# Mutations in a minibinder designed against D-aminoacyl-tRNA deacylase

The target was bacterial D-aminoacyl-tRNA deacylase.

Target sequence: MKAVIQRVTRASVEVEGKMVGQIRSGLVVLLGVAKGDTEADVRYLVEKIPALRIFSDEAGKMNRSLAELGGGLLAISQFTLLGDTRKGRRPGFDQAADPATAQRLFEQFVETLRKTTDLTVETGVFGARMKVELVNDGPVTFALDSRA

Starting binder sequence: DFLEEVVKNVERFLEALLSLSDDDDFDVDVDIEENDDGSATVDIEIEAPNGTMLRFRFQEYRPKPNR

Structure prediction before any mutation:
Amino acid sequence: MKAVIQRVTRASVEVEGKMVGQIRSGLVVLLGVAKGDTEADVRYLVEKIPALRIFSDEAGKMNRSLAELGGGLLAISQFTLLGDTRKGRRPGFDQAADPATAQRLFEQFVETLRKTTDLTVETGVFGARMKVELVNDGPVTFALDSRA
Amino acid sequence: DFLEEVVKNVERFLEALLSLSDDDDFDVDVDIEENDDGSATVDIEIEAPNGTMLRFRFQEYRPKPNR
Repeated sequence: MKAVIQRVTRASVEVEGKMVGQIRSGLVVLLGVAKGDTEADVRYLVEKIPALRIFSDEAGKMNRSLAELGGGLLAISQFTLLGDTRKGRRPGFDQAADPATAQRLFEQFVETLRKTTDLTVETGVFGARMKVELVNDGPVTFALDSRA
Repeated sequence: DFLEEVVKNVERFLEALLSLSDDDDFDVDVDIEENDDGSATVDIEIEAPNGTMLRFRFQEYRPKPNR
């Protein structure tokens, strides 16, 4: 299971011109569910992401985590992983999970964050055409892989 | 230069995002506009071959020089 993480001072997501989720300072998390991912992969990312020390302290050092700050997390399902890629164009890349599995694990990711943290957790709409607006903080971009 | 850094940041973001897929047939459109206050607005559209689309709008601010 892979994630792209963007540090923001604010972010929102719209579907058909309506805002369906928004956060202030925190992270935008673009989640990609690969074939063969399980609840173990969800658990890894749910534990890892809030604990990353990628926020500045008063001395300007990255010593703070999202969990310590109590900020927001805007979770977006990566739409580019929804296709059937059995025709594989690049050897060695993970294939996307089927839409039902991807939706289930994405929802577990969000639900587990809400249960185990005090973060404001917002989402888009799975499988929808989404517009994400954000203000970069830094910018700071990370990629995570639960299977690395 | 600020705009060069904005371009590099967009490239890094797109490289990370597109690494989530084994398909490179995405249609990507990027527009970068410098605002009157010296900030930049980045608009990104990503369309997958199956017609799904994700749009991003980034606001990028110049860091202030230290006093």

No binding measurements entered this work, and every structure and effect described is a prediction.

## The binder's β-strands

The first design carried A48S in binder strand 2, where Ala48 had no stable target contact. Its predicted binding was about equal to that of the parent sequence, which was kept. Ser48 only grazed target Thr80, apparently too lightly to matter.

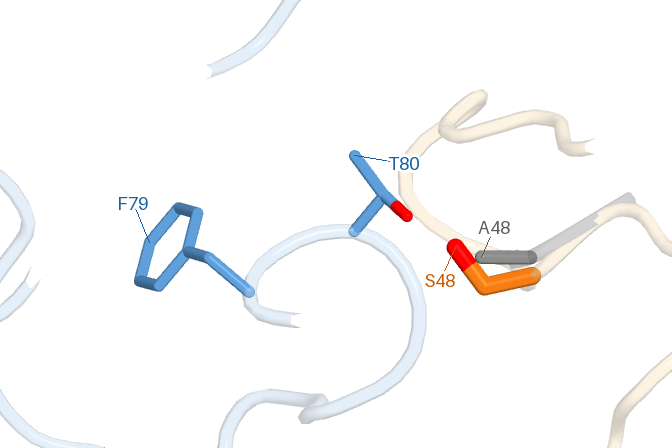
A48S near target Phe79 and Thr80, with the old side chain in gray, the new one in orange and target residues in blue. In every panel, a dashed line is a polar contact in that particular model; the discussion ignores those that don't recur across predictions.

F56K replaced a strand 3 phenylalanine that rested against target Leu30 and Val132. According to the structural model, it decreased binding, and it was dropped. The variant could not be placed reliably on the target. A charged lysine was probably ill suited to this nonpolar patch.

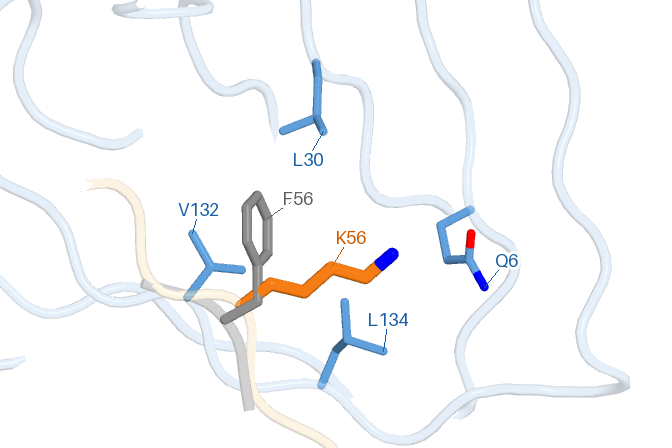
F56K laid onto the earlier design's pose, with target Gln6, Leu30, Val132 and Leu134.

Q59S altered a strand 3 residue that touched target Val135 and formed backbone hydrogen bonds with Leu134 and Asn136. The design was predicted to be on par with the parent sequence and was not adopted. Ser59 kept all these contacts, consistent with strand pairing that did not need the long glutamine side chain.

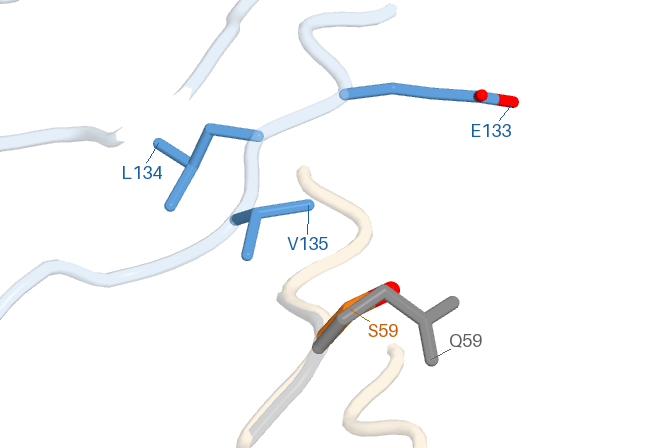
Q59S beside target Glu133, Leu134 and Val135.

F26L/R57F changed a loop residue without steady contacts and a strand 3 arginine. Arg57 had paired with the backbone of target Val132 and Leu134, touched Glu133 and lain near the like-charged Lys131. With both mutations, the parent sequence was matched as a predicted binder and stayed in place. Leu26 reached target Leu81, and Phe57 lay against Lys131 and Glu133 with the pairing intact. Relief from one positive neighbor may have been offset by lost attraction to the negative one.

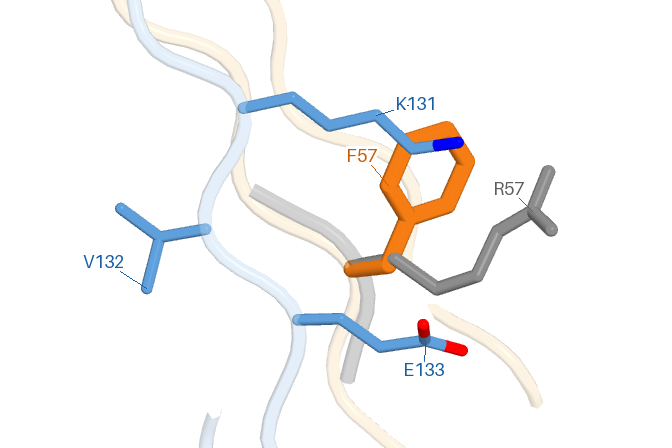
R57F beside target Lys131, Val132 and Glu133.

F56L revisited the binder's contact with target Leu30 and Val132. Modelled binding was about the same, and the parent sequence was retained. Leu56 touched Val132 but no longer Leu30. Taken with the lysine result, this suggested that nonpolar character mattered more here than an aromatic ring.

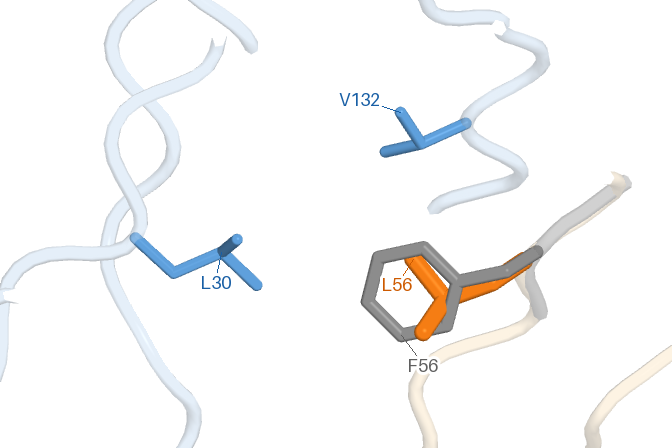
F56L with target Leu30 and Val132.

## The helix, loops and adjoining strand

R12F/F58Q changed Arg12 in the binder's helix, which brushed target Thr141, and Phe58 in strand 3, which contacted target Leu134. The structural model indicated increased binding, and this design became the parent sequence. Phe12 packed against Thr141, while Gln58 kept the Leu134 contact and hydrogen-bonded to target Gln6 and Asn136. Binder Asn9 and Phe13 also gained contacts. Added helix packing and an amide meeting two target amides were both plausible causes, and the design did not separate them.

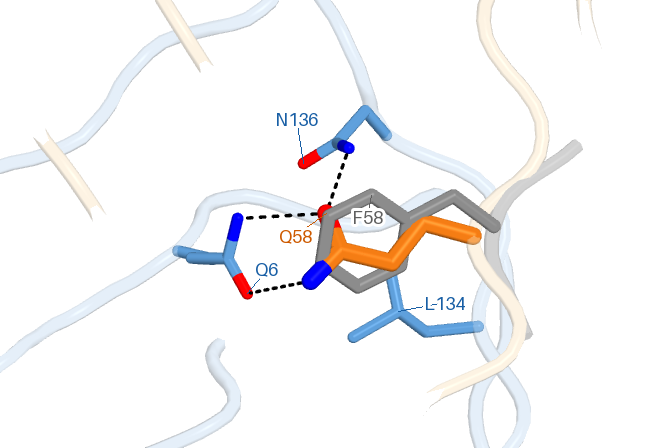
F58Q among target Gln6, Leu134 and Asn136.

D22W/D23S replaced two binder loop aspartates, the first lying against target Arg90 and the second just reaching Asp84. The design was likely a poorer binder than the parent sequence and was set aside. The binder shifted, with Trp22 meeting target Gln78 and Ala96 and Ser23 holding no steady contact. Removing an acid beside Arg90 or accommodating the bulky indole may have been costly.

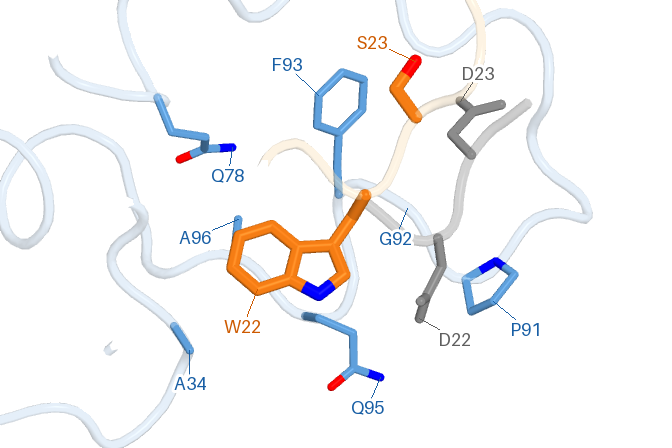
D22W/D23S with nearby target residues, including Ala34, Gln78, Phe93 and Ala96.

N50Q/Q58A combined a mutation at a loop position without stable contacts and removal of the binder amide bonded to target Gln6 and Asn136. The parent sequence remained the better predicted binder. Gln50 found no partner, and Ala58 kept only the Leu134 contact. The lost hydrogen bonds were the likelier cause, although Q58A was not tested alone.

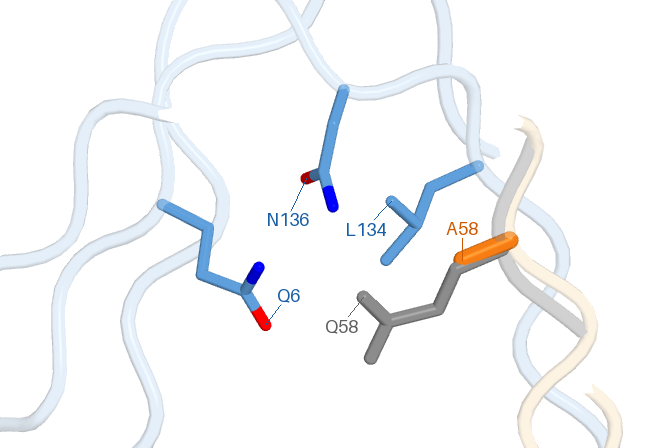
Q58A with target Gln6, Leu134 and Asn136.

P49R/L54S altered a loop proline with no regular target contact and a strand 3 leucine that sat against target Leu81 and Met130. Predicted binding was roughly unchanged, so neither mutation was kept. Arg49 made no steady contact, and Ser54 hydrogen-bonded to target Gln78. The pose moved, and binder Leu20, Phe26 and Ile46 lost packing contacts. The new bond may have compensated for these losses.

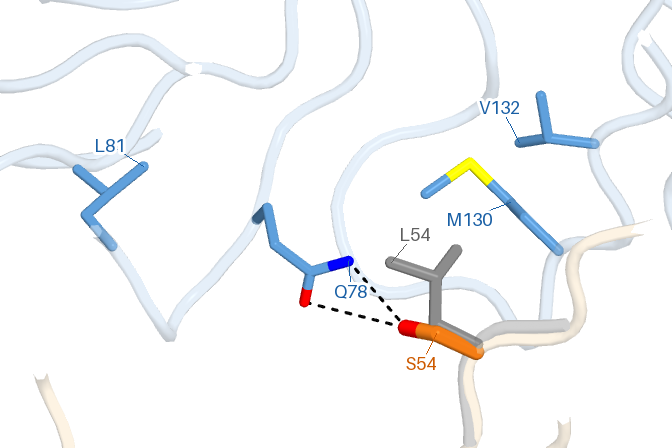
L54S with target Gln78, Leu81, Met130 and Val132.

S21V/Q59T changed loop residue Ser21, which skimmed target Leu81 and Leu82, and Gln59, which paired with target Leu134 and Asn136 and touched Val135. According to the model, binding increased, and both mutations were carried forward. Val21 packed against Leu82 and Thr59 preserved the glutamine's contacts, although binder Asn9, Met53 and Glu60 each lost an interaction. Valine's nonpolar surface may have helped, as may the preference of β-branched threonine for strands.

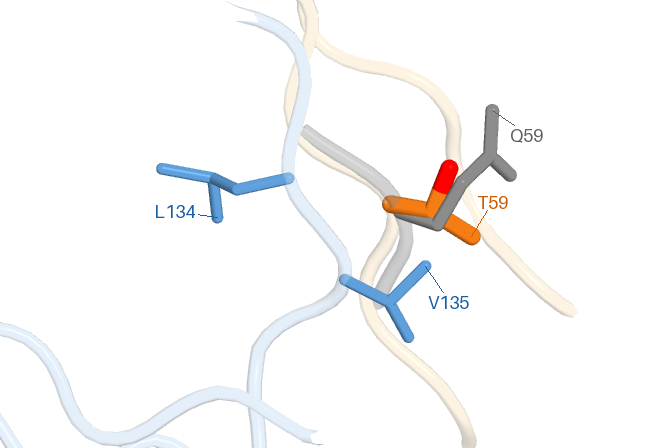
Q59T beside target Leu134 and Val135.

## The loops and the helix face

D23S/N50E changed two binder loop residues, neither then in steady contact with the target. The design was predicted to bind on a par with the parent sequence, which was retained. Ser23 stayed free, and Glu50 came only marginally within reach of target Arg129. Binder Leu20 gained a contact and Val21 lost one, suggesting little net change.

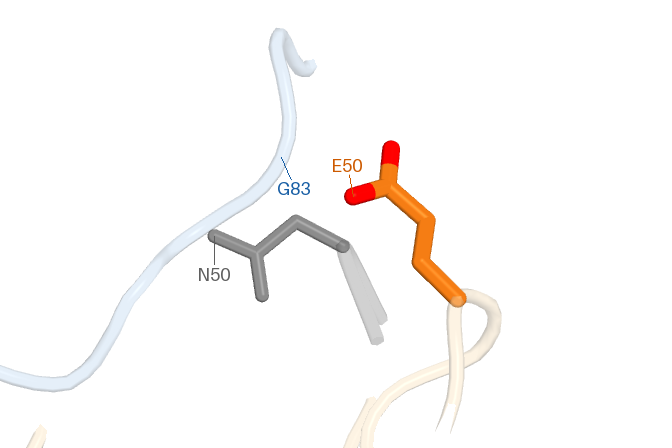
N50E near target Gly83, with the old binder laid onto the new pose.

L17E/E60R replaced a helix leucine lying on target Leu30 and Gln78 and a strand 3 glutamate touching target Asn136. The parent sequence stayed ahead in predicted binding. Arg60 hydrogen-bonded to Asn136, but Glu17 lost Leu30 and the binder shifted. Binder Ala16 and Val21 lost their packing, and Gln58 lost its bond to Asn136. A carboxylate facing the nonpolar Leu30 patch was the more plausible cause.

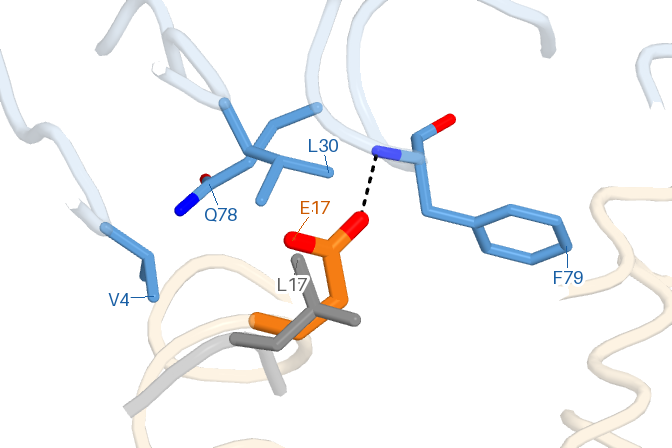
L17E with target Val4, Leu30, Gln78 and Phe79.

D23L/F26M altered the binder loop at Asp23, which had no stable partner, and Phe26, which then rested on target Leu82. Modelled binding was about equal to that of the parent sequence, and the pair was not adopted. Leu23 grazed target Leu81 and Gly83, while Met26 packed against Leu81. One nonpolar contact had apparently been traded for another.

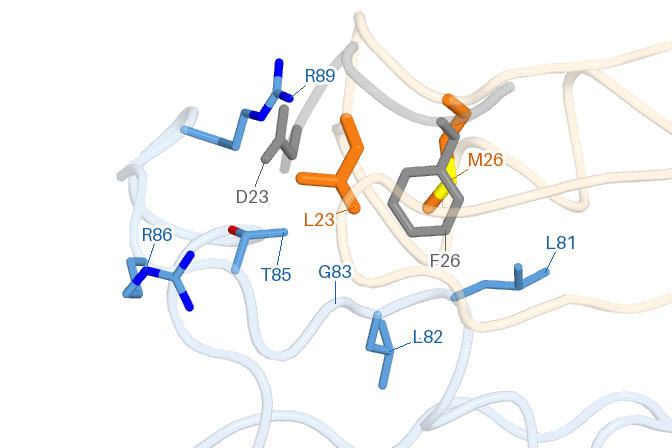
D23L/F26M beside target residues including Leu81, Leu82 and Gly83.

R55F/Q58E changed two strand 3 residues. Arg55 had paired with the backbone of target Met130 and Val132 and lain against the like-charged Lys131, while Gln58 had bonded to target Gln6 and Asn136 and touched Leu134. The model indicated decreased binding, and the design was discarded. Phe55 and Glu58 retained the packing and hydrogen bonds, so the contacts did not explain the result. Partial burial of the Glu58 charge was one possibility.

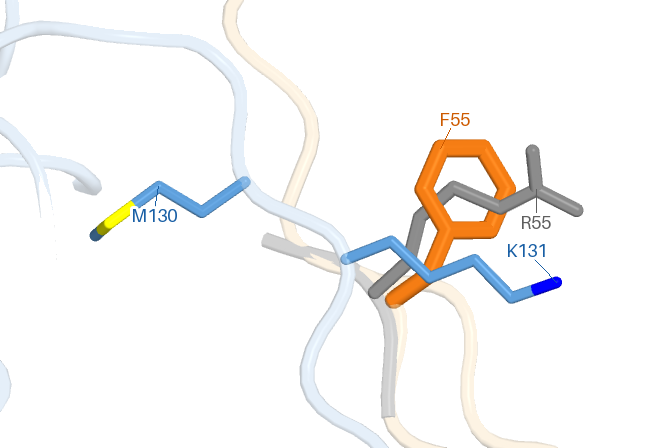
R55F beside target Met130 and Lys131.

L18F enlarged a binder helix residue that had only slight contact with target Gln78. The design was likely on par with the parent sequence in predicted binding and was not taken further. Phe18 made no steady target contact, so its extra surface presumably went unused.

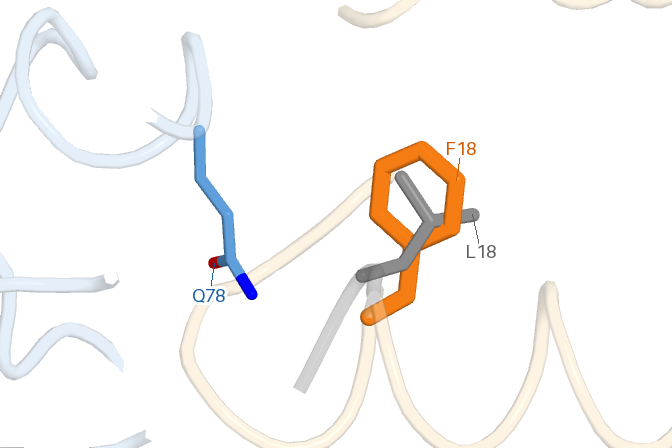
L18F near target Gln78.

## Strand 3 and the target edge

F56Y/T59Y placed tyrosines at two binder positions. Phe56 had covered target Leu30 and Val132, and Thr59 had touched Val135 while pairing with Leu134 and Asn136. The parent sequence was predicted to remain the better binder and was kept. Both tyrosines preserved these contacts, with Tyr56 adding a hydrogen bond to target Gln78 and Tyr59 one to Glu133. Binder Leu17, however, lost target Leu30. A hydroxyl may have disturbed the nonpolar patch, or threonine's strand preference may have been missed.

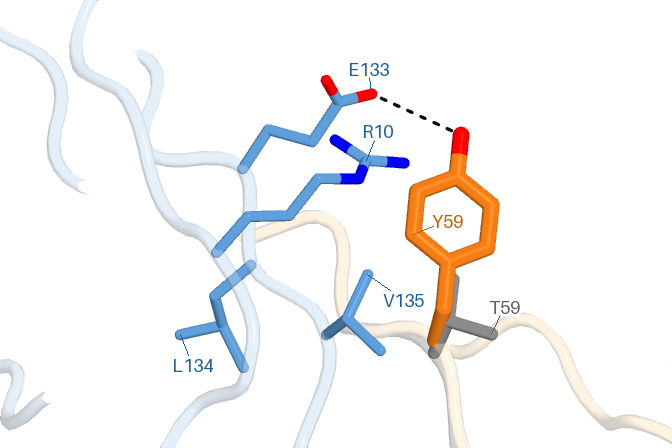
T59Y with target Arg10, Glu133, Leu134 and Val135.

Q58F/T59Q restored two starting residues, removing the binder amide bonded to target Gln6 and Asn136 and the threonine beside Val135. Predicted binding was weaker, and the parent sequence stood. Gln59 made the same contacts as threonine, whereas Phe58 kept only target Leu134. This again pointed to the value of Gln58, though a contribution from Thr59 could not be excluded.

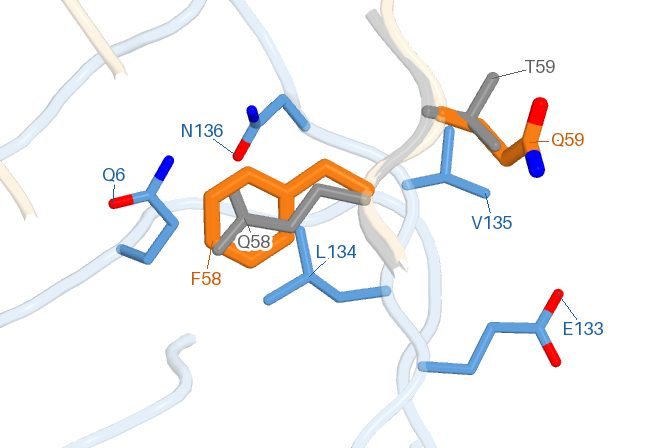
Q58F/T59Q with target Gln6, Glu133, Leu134, Val135 and Asn136.

R55E reversed the charge of the binder residue that lay against target Lys131 and paired with Met130 and Val132. According to the structural model, it increased binding, and it entered the parent sequence. Glu55 kept the pairing and the Lys131 contact and formed a salt bridge with target Arg129. Binder Leu20 also reached target Ala34. This single mutation probably helped by turning repulsion into attraction along a basic stretch of the target.

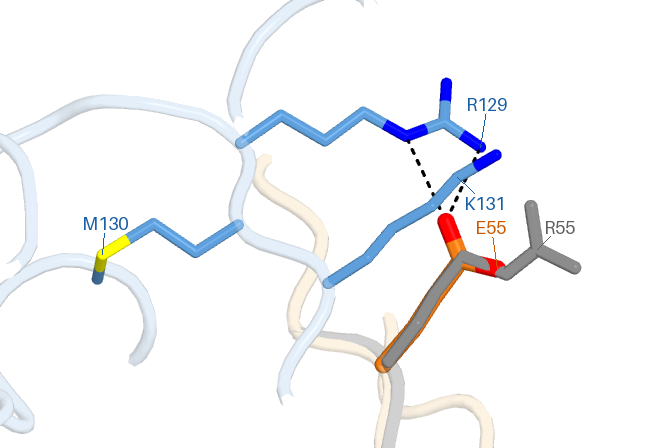
R55E beside target Arg129, Met130 and Lys131.

T52Q lengthened a binder residue at the start of strand 3 that touched target Thr80. The design was likely a better binder than the parent sequence and replaced it. Gln52 hydrogen-bonded to Thr80, including its backbone, and packed against target Phe79. Binder Phe26 and Ile46 switched from target Leu81 to Phe79, Leu17 lost Leu81, and Glu45 formed a salt bridge with target Arg129. The longer amide appeared to anchor this target loop in an arrangement that offered Phe79 to the binder.

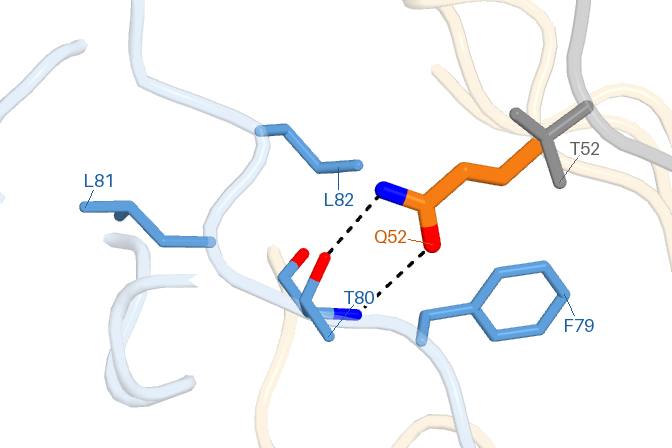
T52Q with target Phe79, Thr80, Leu81 and Leu82.

## The assembled interface

The best design overall carried R12F/S21V/T52Q/R55E/F58Q/Q59T. It was predicted to bind far better than the starting design, and its interface was modelled with confidence.

Final binder sequence: DFLEEVVKNVEFFLEALLSLVDDDDFDVDVDIEENDDGSATVDIEIEAPNGQMLEFRQTEYRPKPNR

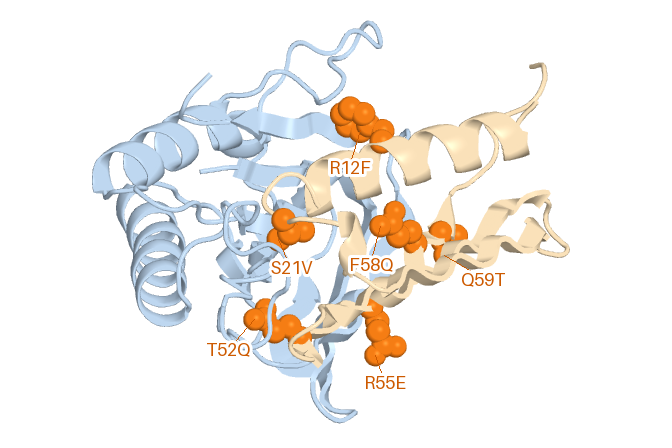
The whole final complex, with the target in pale blue, the binder in pale orange and side chains that differ from the start as orange spheres.

The predictions favored a binder strand whose residues 55, 57 and 59 paired with the target backbone from Met130 to Asn136. Along it, they favored an acid at 55 for target Arg129 and Lys131, and phenylalanine or leucine at 56 over Val132. A glutamine at 52 suited target Thr80. A neutral amide at 58 appeared to suit target Gln6, although that position was only tested alongside other mutations, as was Thr59.

Nonpolar side chains carried much of the remaining modelled interface. Binder Phe12 lay on target Thr141 and Phe142, while Phe13, Ala16 and Leu17 together covered Val4 and Leu30. Binder Leu18, Phe26, Ile46, Ala48 and Leu54 surrounded target Phe79. Substitutions tried at binder positions 18, 26, 48 and 57 made little predicted difference.

The predictions argued against lysine at 56 and arginine at 55. With less certainty, because the mutations came in pairs, they also disfavored glutamate at 17, tryptophan at 22, tyrosines at 56 and 59, and alanine, glutamate or phenylalanine at 58.